Q: The target is a DUF4279 domain-containing protein from Pseudomonas gingeri, with this sequence: MNSYTFSVSLRFSGPDFDPRTVADYLELEPKWVHEKGLPRVSPSGKILGGTYEESYCSFPLCKKRDGNLYEFLLTELNKIKHHSEKIIKHTSLGNSVEFFIGWYGSGNIGETFKSDLMSRLGELNIDLSLDIYQI

The starting binder is a nanobody, numbered sequentially along its chain: EVQLVESGGGLVQPGGSLRLSCTTSTSIIRFSRMGWYRQAPGKQRELVASITRYGRKSYADSMKGRFTISRDNARNTVFLEMNNLTTEDTAVYYCNAVRYNIDDEELEYWGQGTQVTVSS

A: All structures and binding effects here are computed predictions, not measurements.

Q: Binder Y100 hydrogen-bonds to target H34 and E54, D104 forms salt bridges with target R11 and K31, and E108 grazes target R40. Would Y100L, D104R and E108D make binding worse or better?

A: Worse, by prediction, so the starting design remains the incumbent. D108 pairs with target R40, but L100 loses both side-chain hydrogen bonds, R104 only brushes target W32, and the binder shifts. Placing a positive charge beside two others probably contributes.

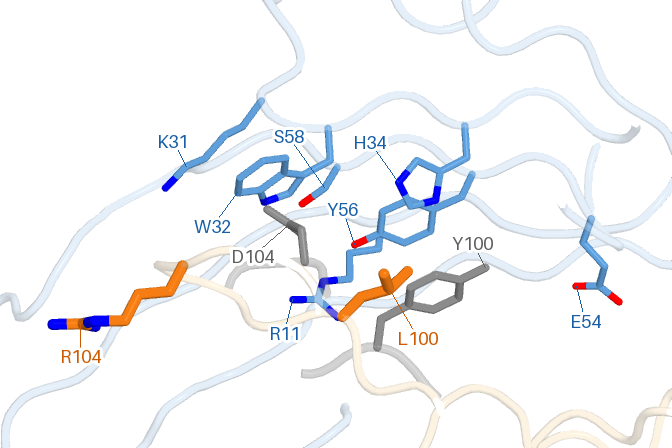
Y100L and D104R near target R11, K31 and H34, with old side chains gray, new ones orange and target residues blue. These views use one predicted model apiece and draw its polar contacts as dashes; a bond that most other predictions lack is treated as absent in the text.

Q: Binder R30 and R99 both form salt bridges with target D131, and I102 rests against target F100. Does a candidate with R30H, R99H and I102M at least match the incumbent?

A: No, it is predicted to fall short. M102 adds contact with target S7 and G102, but both histidines merely skim D131. Leaving that carboxylate without a positive partner is a plausible cost.

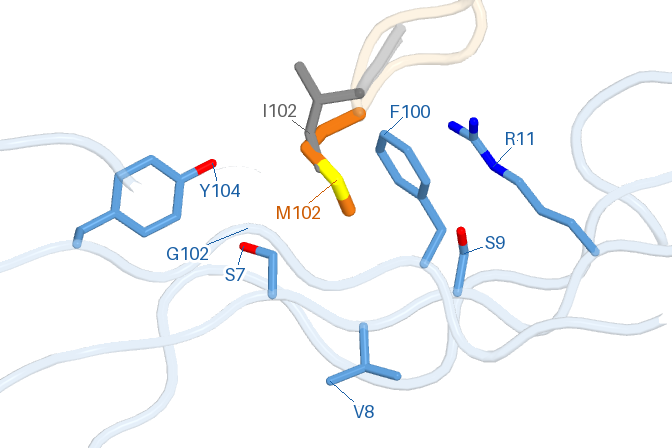
I102M near target S7, F100 and G102.

Q: Binder S32 hydrogen-bonds to target E54, Y54 lies against target T91 and S96, and I102 meets target F100. Following S32N, Y54S and I102D, how does binding compare?

A: It is predicted to be comparable, and the incumbent stays. N32, S54 and D102 hydrogen-bond to target S13, the G94 backbone and Y104, respectively. These polar contacts may offset the lost packing.

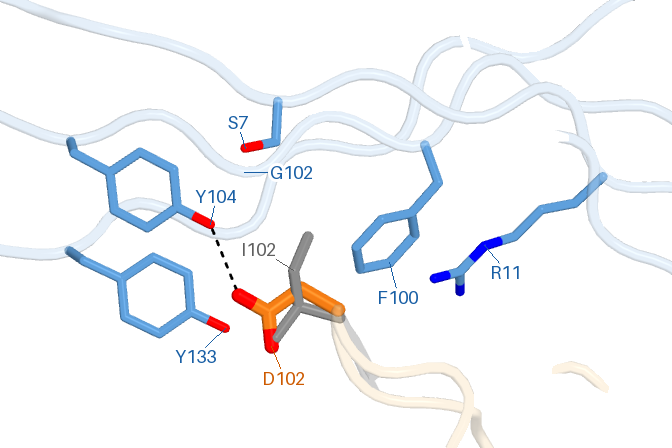
I102D near target F100, Y104 and Y133.

Q: Binder Y100 sits against target H34 and Y56, while D104 bonds to target R11, K31, Y56 and S58. Do Y100D and D104G damage the interface?

A: Yes, predicted binding suffers. D100 loses H34, G104 offers just a backbone hydrogen bond to target W32, and the binder moves. Glycine has no side chain to replace the aspartate's network, which likely matters.

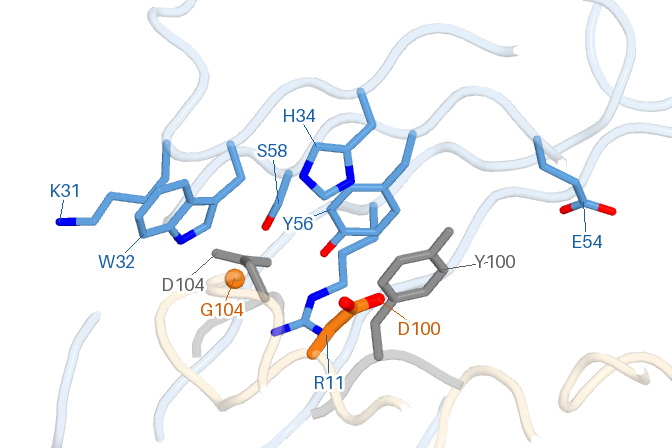
D104G and Y100D near target R11, W32, H34 and Y56.

Q: Binder S32 still contacts target E54, Y54 target T91 and S96, and I102 target F100. Would S32N, Y54D and I102L disrupt binding?

A: No, modelled binding looks undisturbed, and the incumbent stays. N32 bonds to target S13, and L102 nestles against target F100 and G102. D54 hydrogen-bonds to target S96, though it sits near the like charge of target D127. These positions appear fairly tolerant.

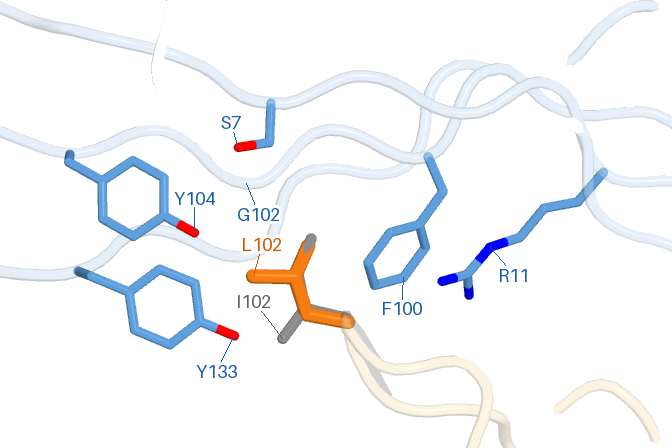
I102L near target F100 and G102.

Q: Binder Y54 leans on target T91 and S96, D103 grazes target K31, and E106 pairs with target R40. Do Y54V, D103V and E106G push affinity up or down?

A: Far down, in the prediction. V54 makes little contact, V103 bonds to K31 through its backbone, G106 has no lasting partner, and the binder shifts. Losing packing and two acidic groups together may be responsible.

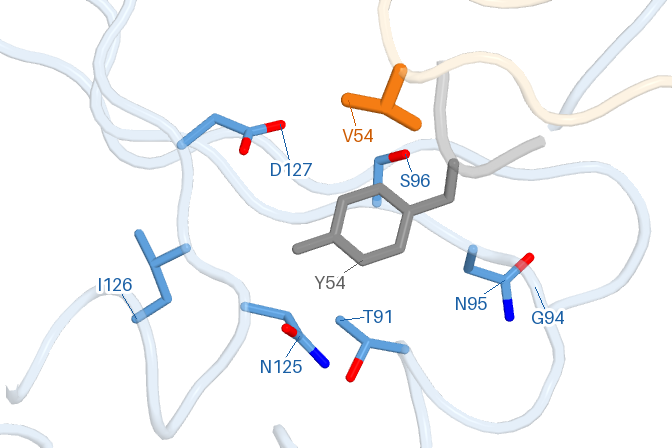
Y54V near target T91, S96 and D127.

Q: Binder D104 pairs with target R11 and K31, and E106 with target R40. Hypothetically, would D104G and E106D make binding worse or better?

A: Worse, as computed. D106 keeps the R40 salt bridge, whereas G104 makes only a backbone bond to target Y56, and binder Y100 loses target H34. Neighboring residues gain backbone bonds, but these apparently cannot replace the charge pairs.

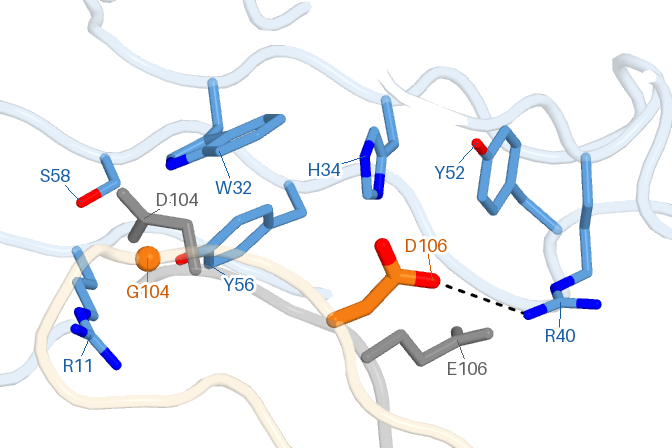
D104G and E106D near target R11, R40 and Y56.

Q: Binder R53 forms a salt bridge with target E98, R56 with target D16, and D104 with target R11 and K31. I need something as good as the incumbent. Do R53V, R56N and D104Q clear that bar?

A: No, predicted binding falls short. V53 loses touch with the target, and N56 only skims target P15 and G94. Q104 still fits against R11 and K31 and bonds to target S58, but carries no charge. The missing salt bridges are the likely cost.

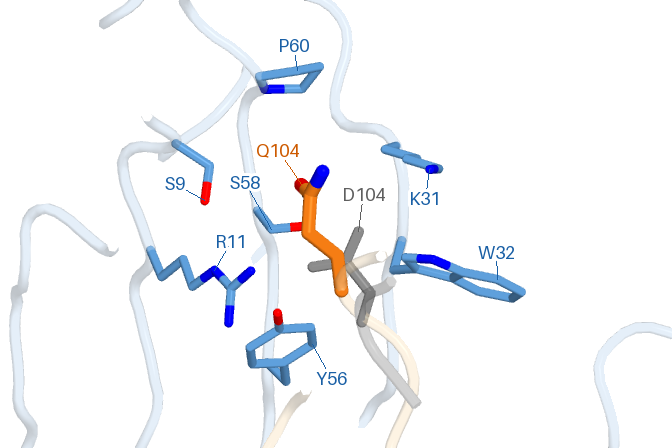
D104Q near target R11, K31, W32 and S58.

Q: Binder Y54 contacts target T91 and S96, and Y100 contacts target H34, E54 and Y56. After Y54L and Y100R, how does binding compare?

A: It is predicted to be better, and this candidate becomes the incumbent. L54 settles against target N95 and S96. R100 keeps the H34 hydrogen bond and the packing on H34 and Y56, probably because arginine is long and has a polar tip. Binder S50 and T52 gain bonds to target E53 and E54. Neither swap can be credited alone.

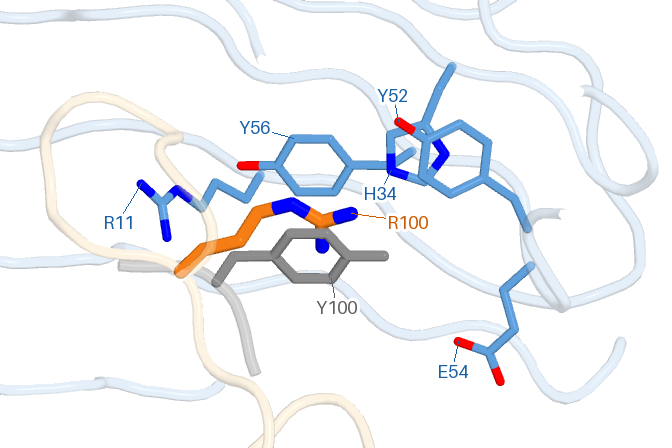
Y100R near target H34, E54 and Y56.

Q: Binder R33 lies near the like charge of target R40, R100 bonds to target H34, and D103 now pairs with target K31. Can you tell me whether R33F, R100P and D103Y damage the interface?

A: Yes, predicted binding suffers badly. F33 rests on R40, P100 on target R11, and Y103 on target K63 and K64, with the binder displaced. Losing the H34 bond and the K31 salt bridge probably hurts, and proline may also constrain the loop.

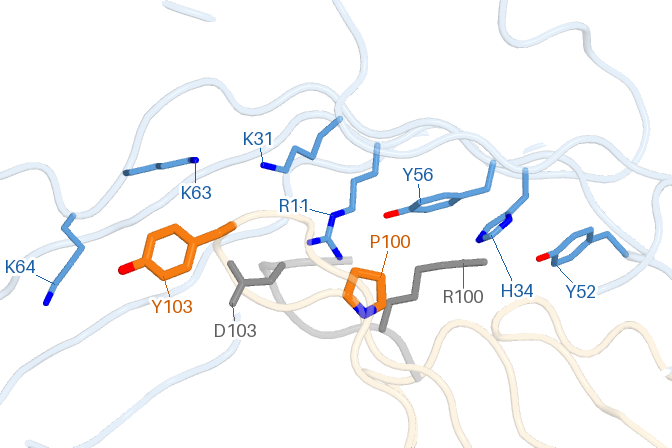
R100P and D103Y near target H34, K31, K63 and K64.

Q: Binder S58 brushes target E53, E106 pairs with target R40 and touches L48, and L107 has no regular target contact. Would S58N, E106D and L107T disrupt binding?

A: No, they enhance predicted binding, and all three carry forward. N58 packs against E53, while binder R33 gains a salt bridge to E53 and loses its unfavorable approach to R40. D106 gives up its salt bridge, and T107 stays off the target. A better fit around E53 may explain the gain.

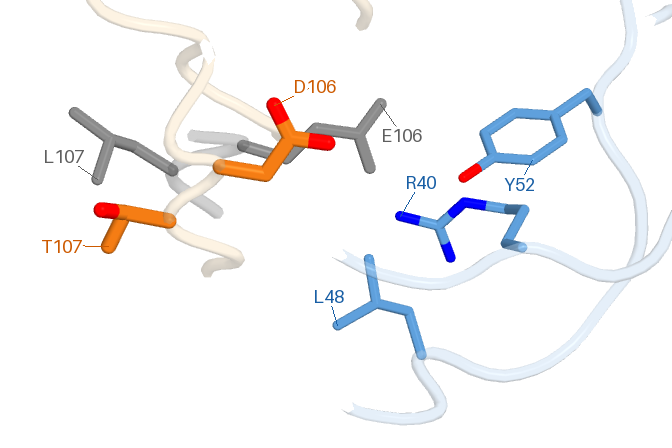
E106D and L107T near target R40, L48 and Y52.

Q: Binder S50 hydrogen-bonds to target E53, and R99 binds target D131 and Y133. In your opinion, do S50A and R99Y move affinity up or down?

A: Neither direction, the prediction suggests, so the incumbent stays. A50 loses its contact, while Y99 hydrogen-bonds to both D131 and Y133. A neutral hydrogen-bond donor seems adequate at 99, at least with binder R30 retained.

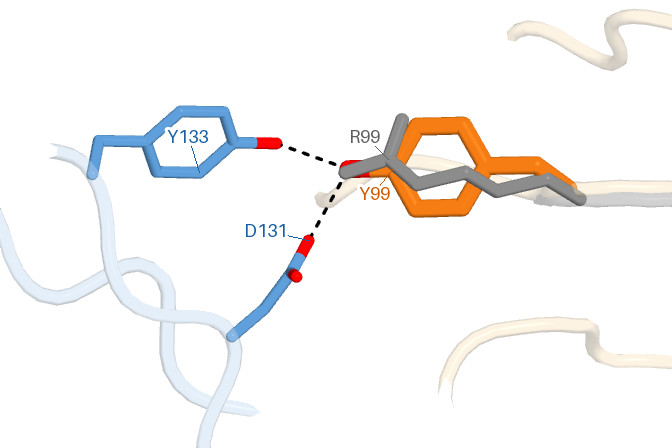
R99Y near target D131 and Y133.

Q: Binder R53 binds target E98 and S129, L54 lightly touches target S13, S96 and D127, and R99 pairs with target D131. Would R53K, L54W and R99H make binding worse or better?

A: Better, by prediction, and this becomes the incumbent. K53 keeps both polar contacts, and H99 hydrogen-bonds to D131. W54 spreads across target S13, S96 and E98 and bonds to D127, so its broad ring plausibly fills space that leucine leaves open. R99H also appears in the weaker candidate with R30H, hinting that losing binder R30 is the problem there.

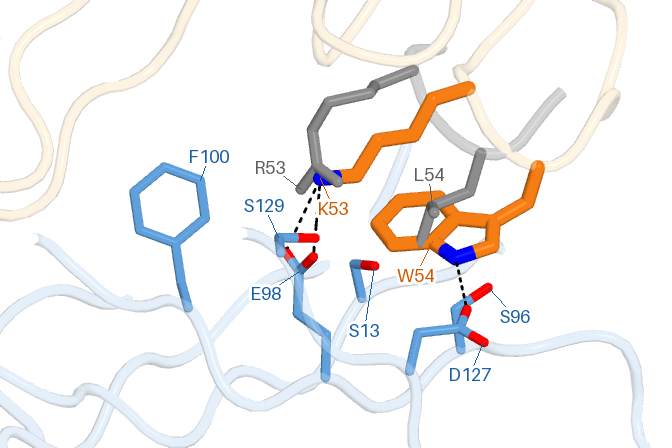
L54W and R53K near target S96, E98, D127 and S129.

Q: Binder S50 bonds to target E53, D104 pairs with target R11 and K31, and E108 grazes target R40. Does a candidate with S50E, D104G and E108G at least equal the incumbent?

A: No, it falls short in the model. E50 gains a salt bridge with R40, but G104 makes only faint contacts and G108 just brushes target P43. The new charge pair apparently cannot repay the two lost at 104.

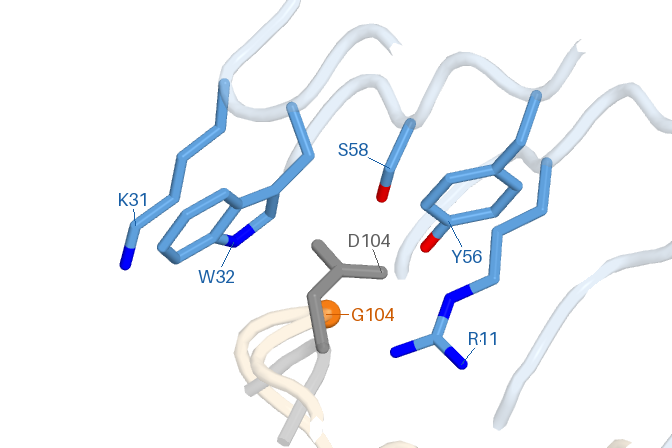
D104G near target R11, K31 and Y56.

Q: Binder T52 skims target E54. R56 now pairs with E54, lies against target P15 and bonds to target G94 and S96. E108 grazes target R40. Following T52V, R56S and E108N, how does binding compare?

A: It is predicted to be worse. V52 and S56 both pack against target E53 and E54, and N108 makes no lasting contact. Serine hydrogen-bonds to E54 but lacks arginine's charge and reach, a likely cost. Binder D104 also loses its salt bridge to target K31.

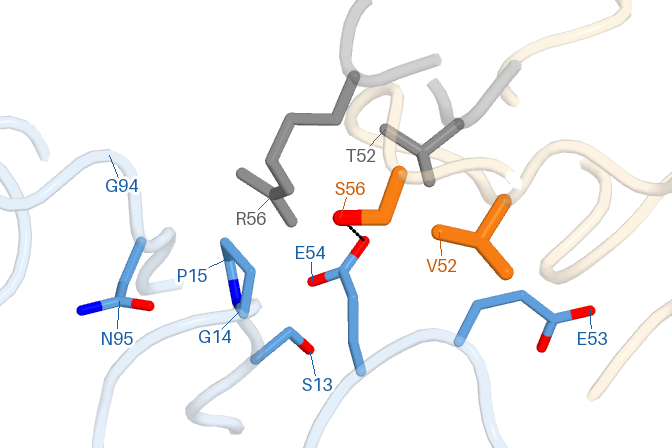
R56S and T52V near target P15, E53, E54 and G94.

Q: Binder R56 spans target P15, E54, G94 and S96, D103 bonds through its backbone to target K31, and D104 pairs with target R11 and K31. Do R56G, D103M and D104A damage the interface?

A: Yes, predicted binding suffers greatly. G56 and M103 make only glancing contacts, and A104 keeps just the packing against target W32. Stripping polar networks from two loops at once probably accounts for the size of the drop.

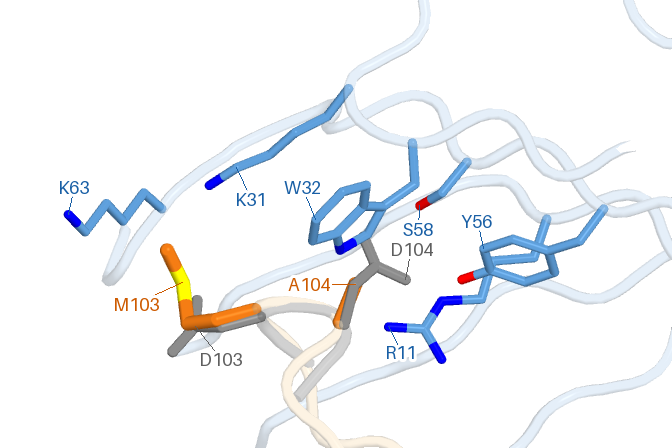
D104A and D103M near target R11, K31 and W32.

Q: Binder T52 lightly touches target E54, while D104 bonds to target R11, K31, Y56 and S58. Would T52S and D104Y disrupt binding?

A: Yes, severely, as modelled. S52 behaves much like threonine. Y104 lies against target R11, K31 and W32 and bonds to S58, but forms no salt bridges, and binder R100 loses its packing on Y56. The site seems to need a compact negative charge more than extra bulk.

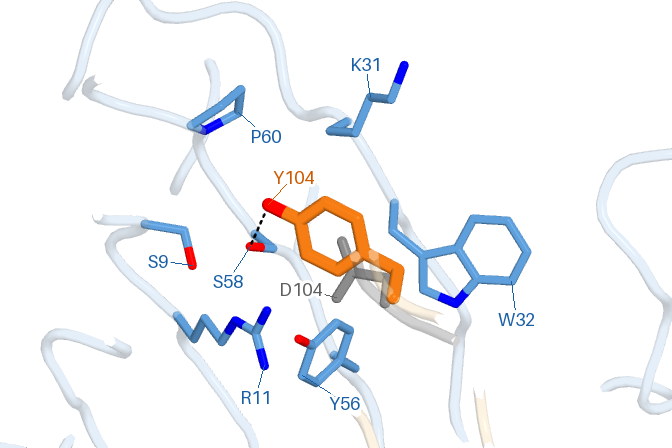
D104Y near target R11, K31, W32 and S58.

Q: Binder R33 grazes target E53, S50 bonds to it, and K53 binds target E98 and S129. Do R33G, S50L and K53S push affinity up or down?

A: Sharply down, by prediction. G33 and S53 lose contact with the target, and L50 puts a nonpolar group against charged E53. Since alanine at 50 appears tolerated, the lost E98 salt bridge or leucine's bulk is a likelier cause than the missing serine bond.

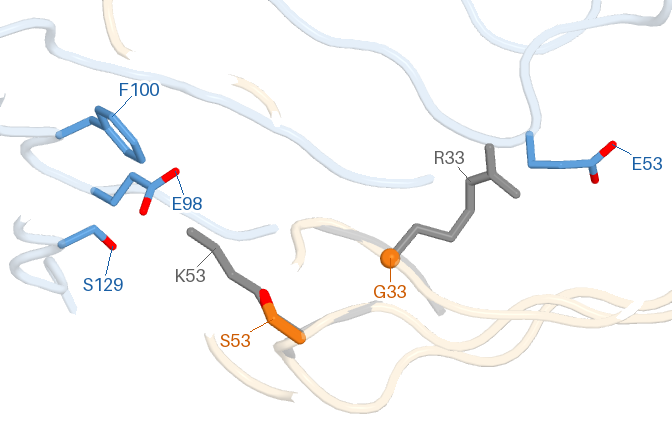
K53S and R33G near target E53, E98 and S129.

Q: Which design is best overall?

A: The incumbent carrying R53K, Y54W, S58N, R99H, Y100R, E106D and L107T. It is predicted to bind far better than the start, with a confidently modelled interface. Its sequence is: EVQLVESGGGLVQPGGSLRLSCTTSTSIIRFSRMGWYRQAPGKQRELVASITKWGRKNYADSMKGRFTISRDNARNTVFLEMNNLTTEDTAVYYCNAVHRNIDDEDTEYWGQGTQVTVSS

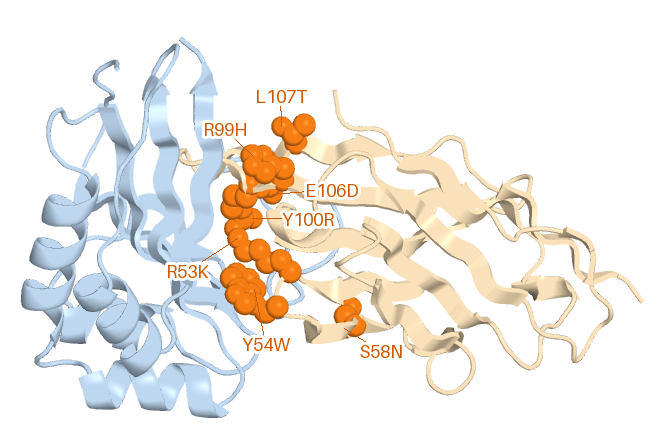
The whole final complex, with the target pale blue, the binder pale orange and side chains that differ from the start as orange spheres.

Q: What does this target want from a binder?

A: The predictions favor matched charges on the target's strands and neighboring loops, though grouped swaps leave individual contributions uncertain. The clearest preference is aspartate at binder 104 in CDR3, pairing with target R11 and K31 and bonding to Y56 and S58. Nearby, they favor aspartate at binder 103 and a long polar side chain at 100, such as arginine, reaching target H34 and Y56. Binder 101 and 102 make backbone bonds to target R11, and 102 tolerates some variety.

In CDR2, they favor lysine or arginine at binder 53 for target E98, tryptophan at 54 against target S13, S96 and E98, arginine at 56 for target E54 and G94, and asparagine at 58 for target E53. Target D131 appears best served by arginine at binder 30 and a hydrogen-bond donor at 99.

The changes to avoid are removing or reversing the charge at binder 104, placing hydrophobic residues at 103, trading the positive side chains at 53 and 56 for short neutral ones, and giving up the bond to target H34. Added packing generally does not make up for these losses in the predictions.